# A nanobody against a bacterial VRR-NUC domain

The nanobody covers a mixed surface on a bacterial VRR-NUC domain-containing protein: a short hydrophobic strand, the loops at either end of it and parts of the neighbouring helices, which offer both aliphatic and charged side chains. Every structure and outcome here is a computed view of the interface, and none is a laboratory measurement.

Target sequence: MSLEKALEKRLTNEVKKMKGLALKFWCVSFTGFPDRVVLIPLGKIFFIEFKDTGKKLSKRQELVHKLLIKLGFQVWVIDTQELLTGFLNAAKG

Starting nanobody: DVQLVESGGGLVQPGGSLRLSCAASESISGIATLAWYRQGPGEQRELVAVIQANGGTVYADSVKGRFTISRDNAKNMVYLLMSNLRPEDTAVYYCNRGSSSPWGQGTQVTVSS

Structure prediction before any mutation:
Amino acid sequence: MSLEKALEKRLTNEVKKMKGLALKFWCVSFTGFPDRVVLIPLGKIFFIEFKDTGKKLSKRQELVHKLLIKLGFQVWVIDTQELLTGFLNAAKG
Amino acid sequence: DVQLVESGGGLVQPGGSLRLSCAASESISGIATLAWYRQGPGEQRELVAVIQANGGTVYADSVKGRFTISRDNAKNMVYLLMSNLRPEDTAVYYCNRGSSSPWGQGTQVTVSS
């Protein structure tokens, strides 16, 4: 199992424990959006970009991340289990 | 591509403090994740601290309470304030994005009496 697939599985399971949803996101008319949207009770929303070790963001992904940050959303780029743990702790509150 | 250049390392006594700097070649205000890593002699590179553009910090357990990561978007700088330094903090320190490549030259921190 790739690191990215392992991170995705763990995210889904842990967010479910928080009574949230970790949804794979695909936008027909807008490329480069983060892989996952995490929805947590009380209206919390996070965008997650998973990367395998050593993989870089594409130029399109970087532009989309800048847009989402400008709009005020949290975007997490996660390429290690330690970063995922950090995200999960931050999402709890 | 954003170039990240580390500086501020040096020789410091145990219990001392040091502030590392990471200068970016472009605006960092739109970069989601910025982080400090370190690699000690004969060791693998490890994550030290993470700072997100619109929230959260993450610290390795070994540095919690002693290190503080910050970012100054106006100056395009990321900082790592290291306090109460210990010999085991001796390493080359690297600044990087959450996408992990490429690595800079790093800055050497040596904690020794």

At the outset, binder A32 rests on target V75, binder T33 hydrogen-bonds to the backbone of target V77, and binder Q52 and V58 lie against target W76. Binder L47 and V50 cover target L83, while binder D1 and R97 form salt bridges with target K56 and E62, respectively. Each mutant is built on the best design so far, called the parent sequence.

## 1. G30→P + A32→G + G55→A

Once G30→P + A32→G + G55→A is introduced, the predicted interaction weakens. The mutant loses the methyl group that sat on target V75, along with two glycines that only brushed the target. No reliable pose emerges, so lost packing and altered loop flexibility both remain guesses.

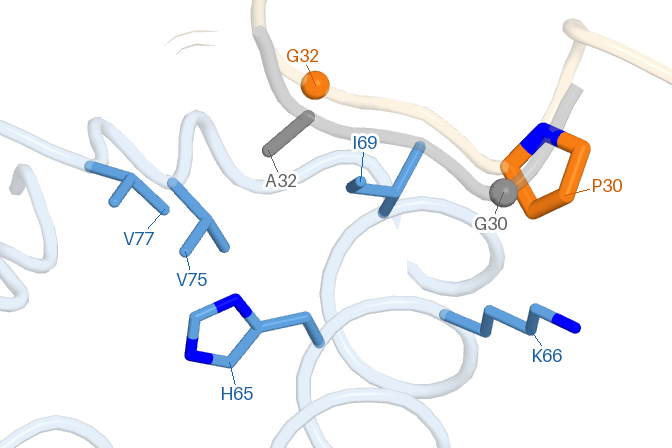
Binder A32→G and G30→P, with old side chains in gray and new in orange, beside target H65, K66, I69, V75 and V77 in blue. The close-ups each come from a single predicted structure, whose polar contacts are dashed; only those that persist from model to model count as bonds in the text.

## 2. T33→I + N54→T + S99→M

The T33→I + N54→T + S99→M mutant is predicted to associate less readily than the parent sequence. Binder T33 bonded to the target backbone at V77, and binder N54 at I69 and F73, while binder S99 only grazed target D79. Disturbing those hydrogen bonds may be costly, but the mutant cannot be placed well enough to tell.

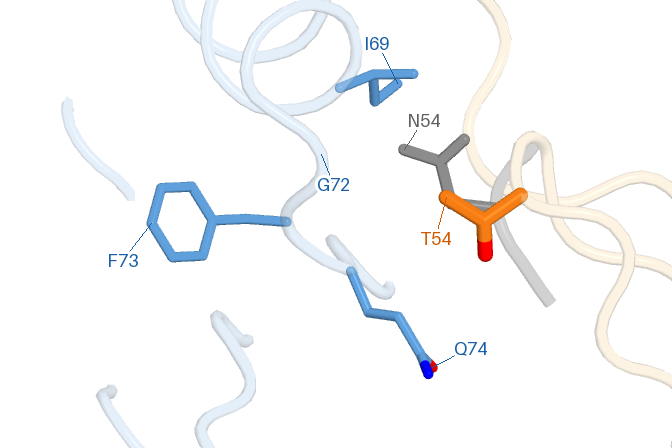
Binder N54→T beside target I69, G72, F73 and Q74.

## 3. A32→T + S101→T

A32→T + S101→T seems to hurt predicted binding. Binder S101 had no lasting contact, so suspicion falls on position 32, where a branched threonine may crowd target V75. The pose is too uncertain to confirm this.

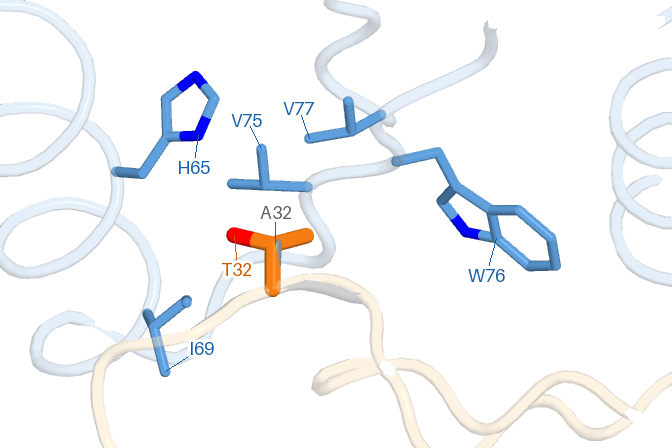
Binder A32→T, overlaid on the parent's pose, near target H65, I69 and V75 to V77.

## 4. Q52→N + S100→P

Set against the parent sequence, Q52→N + S100→P ranks about equally for predicted binding. The shorter amide of binder N52 stays on target W76 and adds a hydrogen bond to the backbone of target V75. Binder P100 leans on target K55 and K56, where serine hardly made contact. The extra contacts bring no clear gain, and the starting sequence remains the parent.

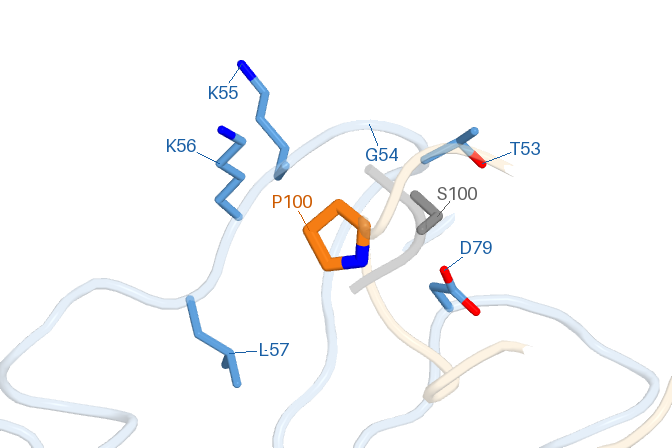
Binder S100→P beside target T53 to L57 and D79.

## 5. G30→L + A32→Y

With G30→L + A32→Y in place, the modelled interaction weakens greatly. Binder G30 skimmed target H65, K66 and I69, and binder A32 fitted against target V75. Two bulky replacements plausibly overfill this space, though no dependable pose shows it.

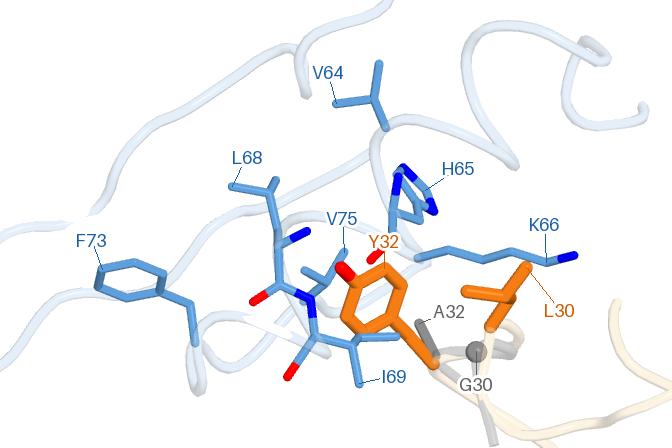
Binder A32→Y and G30→L, overlaid on the parent's pose, near target H65, K66, I69, F73 and V75.

## 6. S29→N + G55→D

The S29→N + G55→D mutant is expected to bind less readily than the parent sequence. Binder S29 and G55 made only glancing contact with target I69 and Q74, respectively. The mutant has no settled pose, and the contacts do not explain the loss.

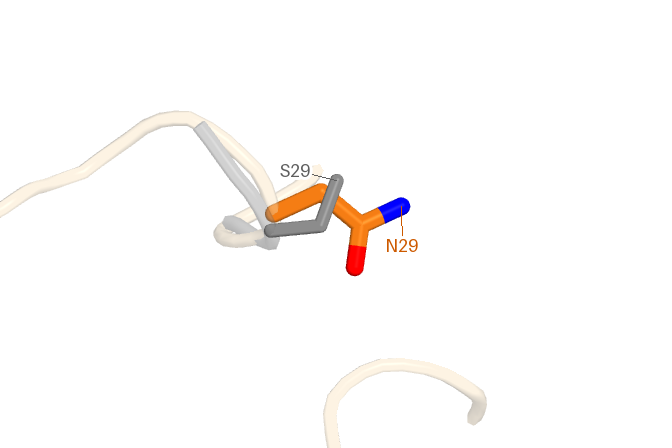
Binder S29→N, with no target residue near enough to be drawn.

## 7. I31→S + S100→L

I31→S + S100→L appears to harm binding in the prediction. Binder I31 just reached target I69, and binder S100 lay lightly by target G54, K55 and D79. Leucine may suit that polar patch poorly, or the isoleucine may support its own loop, but without a trustworthy pose neither idea can be checked.

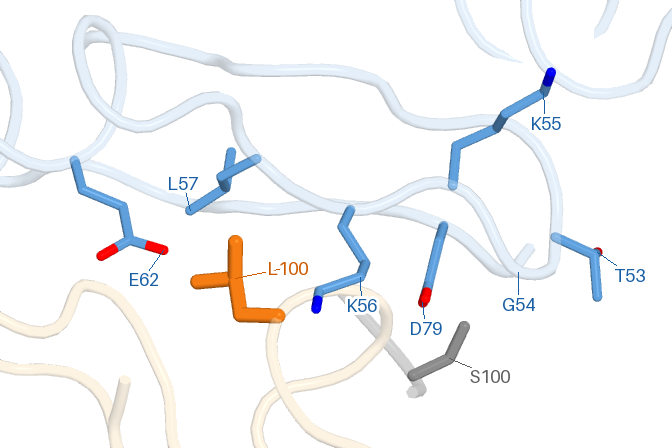
Binder S100→L, overlaid on the parent's pose, near target T53 to L57, E62 and D79.

## 8. T33→I + G98→S

Compared with the parent sequence, T33→I + G98→S ranks higher for predicted binding, and both mutations are carried forward. Binder position 33 trades its hydrogen bond to target V77 for packing against target W76, while binder S98 only grazes target D79 and L83. Nearby, binder Q52 gains a hydrogen bond to target W76, and binder N54 exchanges its bonds to the target backbone for one to target Q74.

An aliphatic side chain against the indole ring is an appealing explanation. However, T33→I was also in mutant 2, so its partners evidently matter.

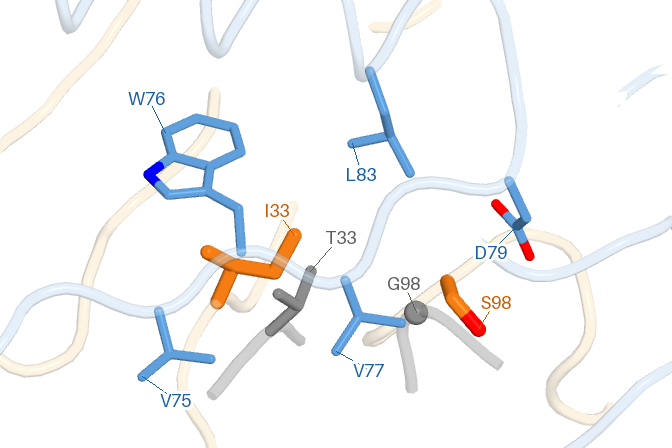
Binder T33→I and G98→S beside target V75, W76, V77, D79 and L83.

## 9. Q52→P + V58→A + S101→P

Once Q52→P + V58→A + S101→P is introduced, the predicted interaction strengthens greatly, making this the new parent sequence. Binder P52 gives up the hydrogen bond to target W76 and lays its ring against target Q74 and W76. The smaller binder A58 still meets target G86 and A90, and position 101 stays off the target.

Binder I33 now reaches target L83, and binder N54 swaps its bond to target Q74 for one to the backbone of target I69, also touching target G72. A stiffer, less bulky CDR2 may seat more closely, though no single mutation can take the credit.

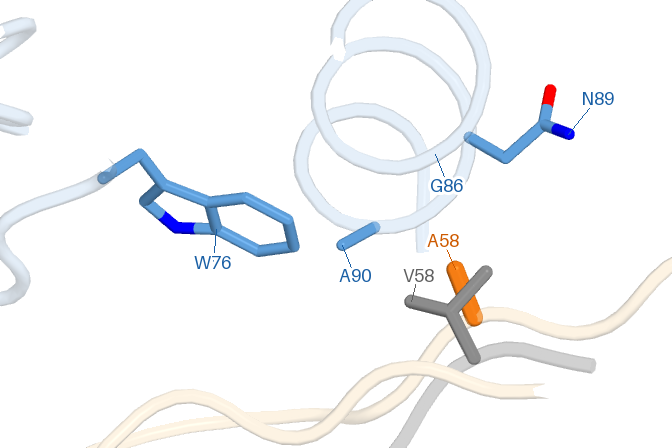
Binder V58→A beside target W76, G86, N89 and A90.

## 10. I33→F + R97→N

The I33→F + R97→N mutant is predicted to associate far less readily than the parent sequence. Binder F33 keeps target L83 but moves from target W76 to V77, perhaps because the ring cannot fit where isoleucine did. The short, neutral binder N97 also loses the salt bridge to target E62. Either change could contribute.

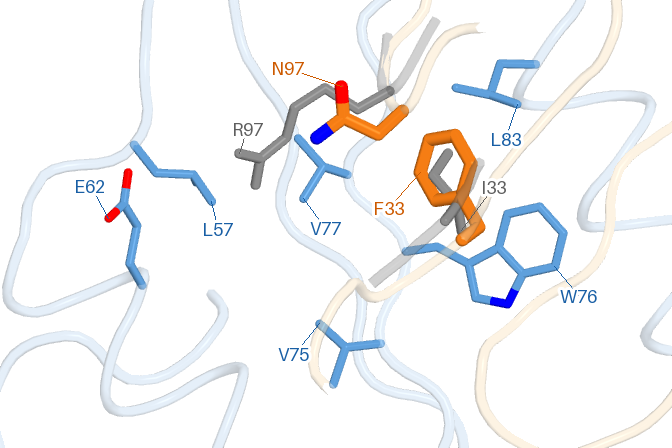
Binder I33→F and R97→N beside target L57, E62, V75 to V77 and L83.

## 11. N54→L + G56→N

N54→L + G56→N seems to help predicted binding, and both mutations join the parent sequence. Binder L54 replaces hydrogen bonds with nonpolar packing on target I69, G72 and F73. Binder N56, where glycine scarcely touched, rests on target A90 and bonds to the target backbone at A90 and G93. The hydrophobic cover and new polar anchor together apparently outweigh the lost bonds and the lost contact between binder P52 and target Q74.

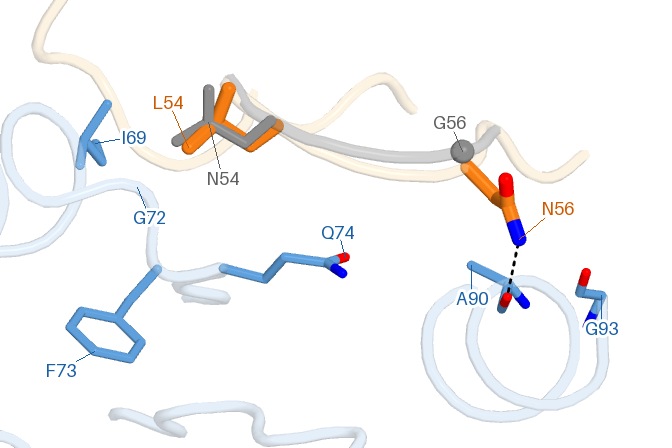
Binder N54→L and G56→N beside target I69, G72, F73, Q74, A90 and G93.

## 12. L54→Y + R97→N

Against the parent sequence, L54→Y + R97→N ranks far lower for predicted binding. Binder Y54 keeps target I69 and G72 but misses F73, and the salt bridge to target E62 disappears again. Binder I33 also leaves target L83, and binder S99 loses a hydrogen bond to target T80, suggesting a loosening across the interface.

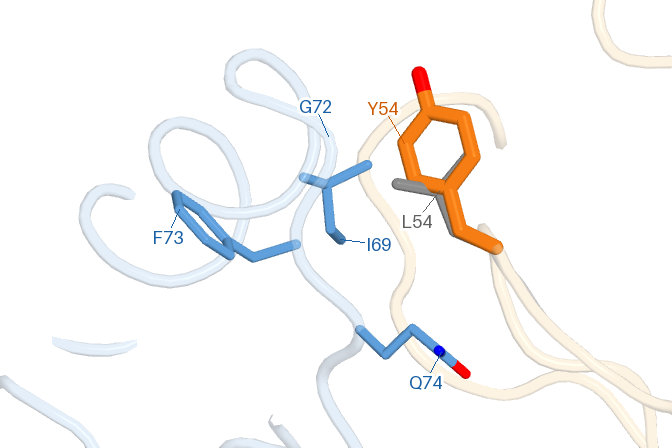
Binder L54→Y beside target I69, G72, F73 and Q74.

## 13. P52→D + S98→K

With P52→D + S98→K introduced, the computed interaction weakens sharply. A carboxylate replaces the proline that lay on target W76, and a long lysine replaces the serine at the edge of target D79. Burying charge against the indole is probably costly, but there is no credible pose to inspect.

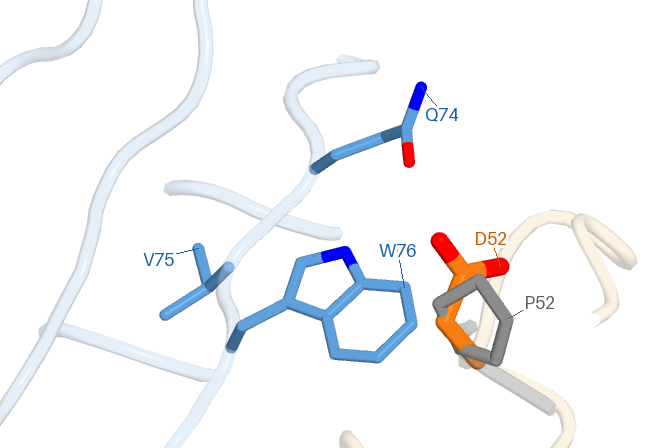
Binder P52→D beside target Q74, V75 and W76.

## 14. A53→G + P101→L

The A53→G + P101→L mutant is expected to associate less readily than the parent sequence. Without its methyl group, binder position 53 loses target I69, and binder L101 gains only a faint touch on target K56. Hydrogen bonds from binder S99 to target T80 and from binder S100 to the backbone of target G54 also go, so either loop could be responsible.

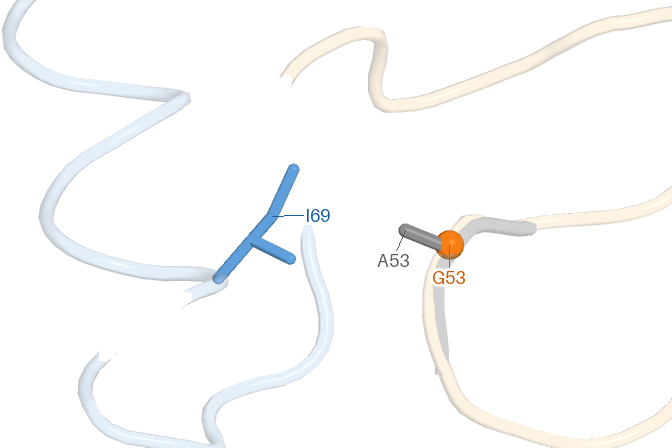
Binder A53→G beside target I69.

## 15. P52→N + S98→N

P52→N + S98→N seems to hurt predicted binding badly. Binder N52 stays on target W76 and bonds to target Q74, while binder N98 presses on target V77 and D79 and bonds to the V77 backbone. Meanwhile binder I33 loses target L83, binder L54 loses target I69, and binder L47 loses its backbone bond to target E82. Although other contacts appear around target Q74 and V77, they seem to come at the expense of more valuable packing.

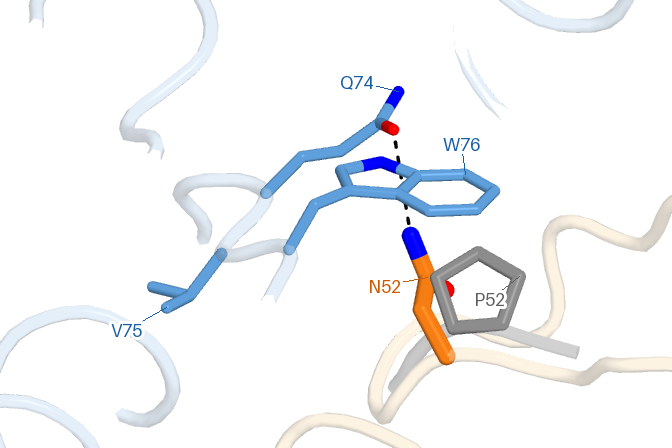
Binder P52→N beside target Q74, V75 and W76.

## 16. I31→A + S98→K

Next to the parent sequence, I31→A + S98→K ranks far lower for predicted binding. Binder I31 and S98 only brushed target I69 and D79, respectively, and the mutant cannot be placed reliably. Lysine might seem a natural partner for that aspartate, yet both mutants carrying it fare very poorly, possibly for lack of room.

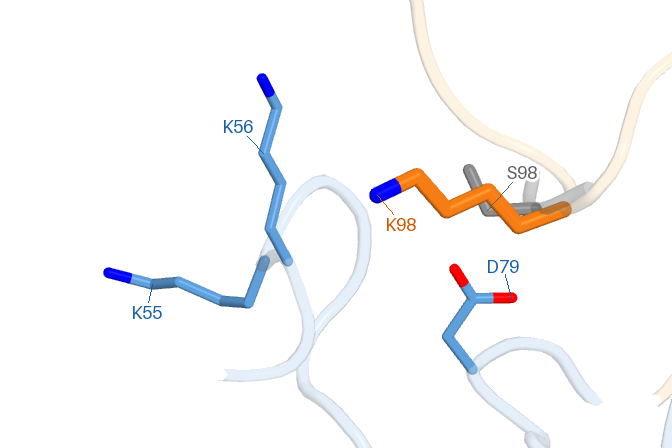
Binder S98→K beside target K55, K56 and D79.

## 17. L54→R + R97→N + S100→N

Once L54→R + R97→N + S100→N is introduced, the predicted interaction stays about the same, and the parent sequence is kept. Binder R54 gives up target F73 but lies along target I69 and G72 and bonds to the I69 backbone. Binder N97 loses target E62, binder N100 loses the bond to target G54, and binder I33 and S99 lose the same contacts as in mutant 12.

In return, binder S98 bonds to target K51 and D79, and binder P101 settles on target G54. These gains may compensate, and the salt bridge is evidently dispensable in this setting.

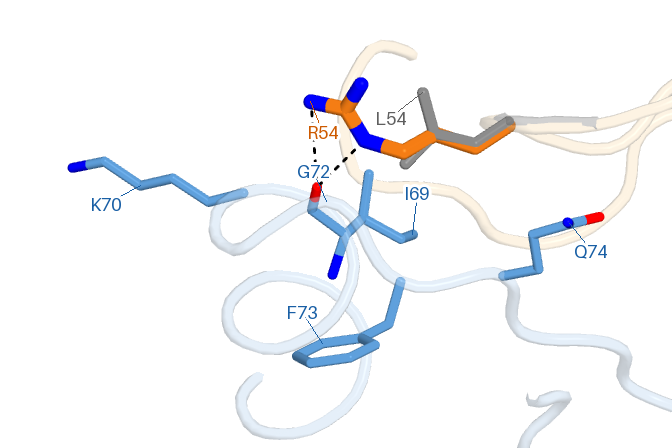
Binder L54→R beside target I69, K70, G72, F73 and Q74.

## 18. I33→T + L54→N + A58→V

The I33→T + L54→N + A58→V mutant, which restores three starting residues, is predicted to associate far less readily than the parent sequence. Binder T33 touches target W76 but no longer L83, and binder N54 recovers its hydrogen bonds to the target backbone. Binder V58 extends to target A90 while binder N56 loses its hold on target A90 and G93, so the larger valine may be displacing it.

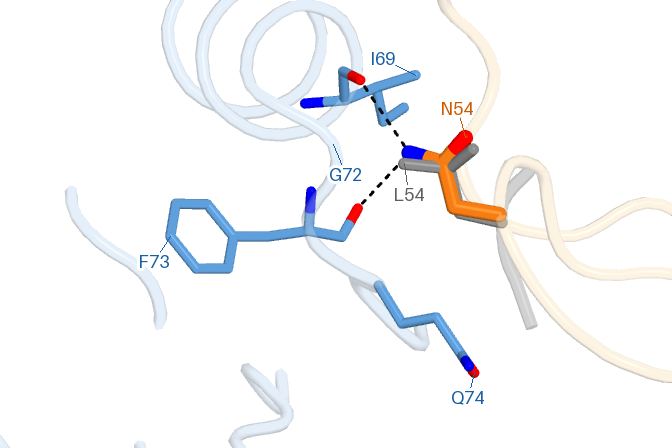
Binder L54→N beside target I69, G72, F73 and Q74.

## The final design

The best design is mutant 11, whose predicted binding is far better than that of the start and whose interface is modelled with confidence. It carries T33→I + Q52→P + N54→L + G56→N + V58→A + G98→S + S101→P.

Final sequence: DVQLVESGGGLVQPGGSLRLSCAASESISGIAILAWYRQGPGEQRELVAVIPALGNTAYADSVKGRFTISRDNAKNMVYLLMSNLRPEDTAVYYCNRSSSPPWGQGTQVTVSS

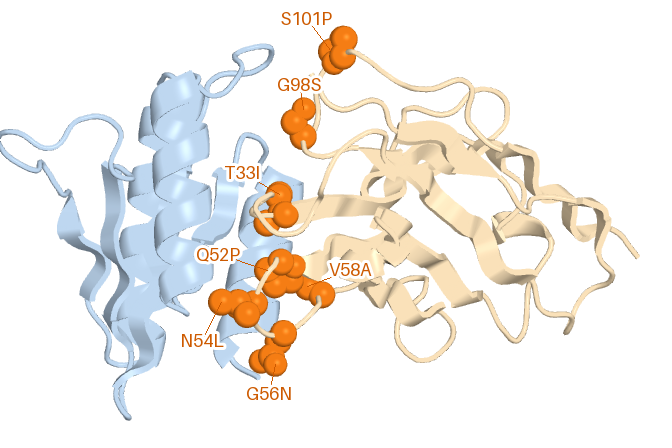
The whole final complex, with the target in pale blue, the binder in pale orange and side chains that differ from the start as orange spheres.

## What this target wants from a binder

The predictions favor compact nonpolar side chains over the target's strand and neighbouring helices. Binder I33 spans target W76 and L83, binder V50 and P52 share target W76, and binder L47 covers target E82 and L83. Alanines at binder positions 32, 53 and 58 fit against target V75, I69 and G86, respectively, and binder L54 covers target I69, G72 and F73.

Around this core they favor polar anchors: binder N56 on the target backbone at A90 and G93, binder S99 on target D79 and T80, and binder S100 on target G54. Binder D1 and R97 supply salt bridges to target K56 and E62, though one combination does as well without the latter.

Because mutations always come in groups, the cautions are inferences. The predictions argue against replacing binder A32, shrinking binder I31 or A53, or giving the binder an aromatic ring at 33 or 54, a negative charge at 52, or lysine or asparagine at 98. They do not favor extra hydrogen bonds that cost the packing on target I69 and L83.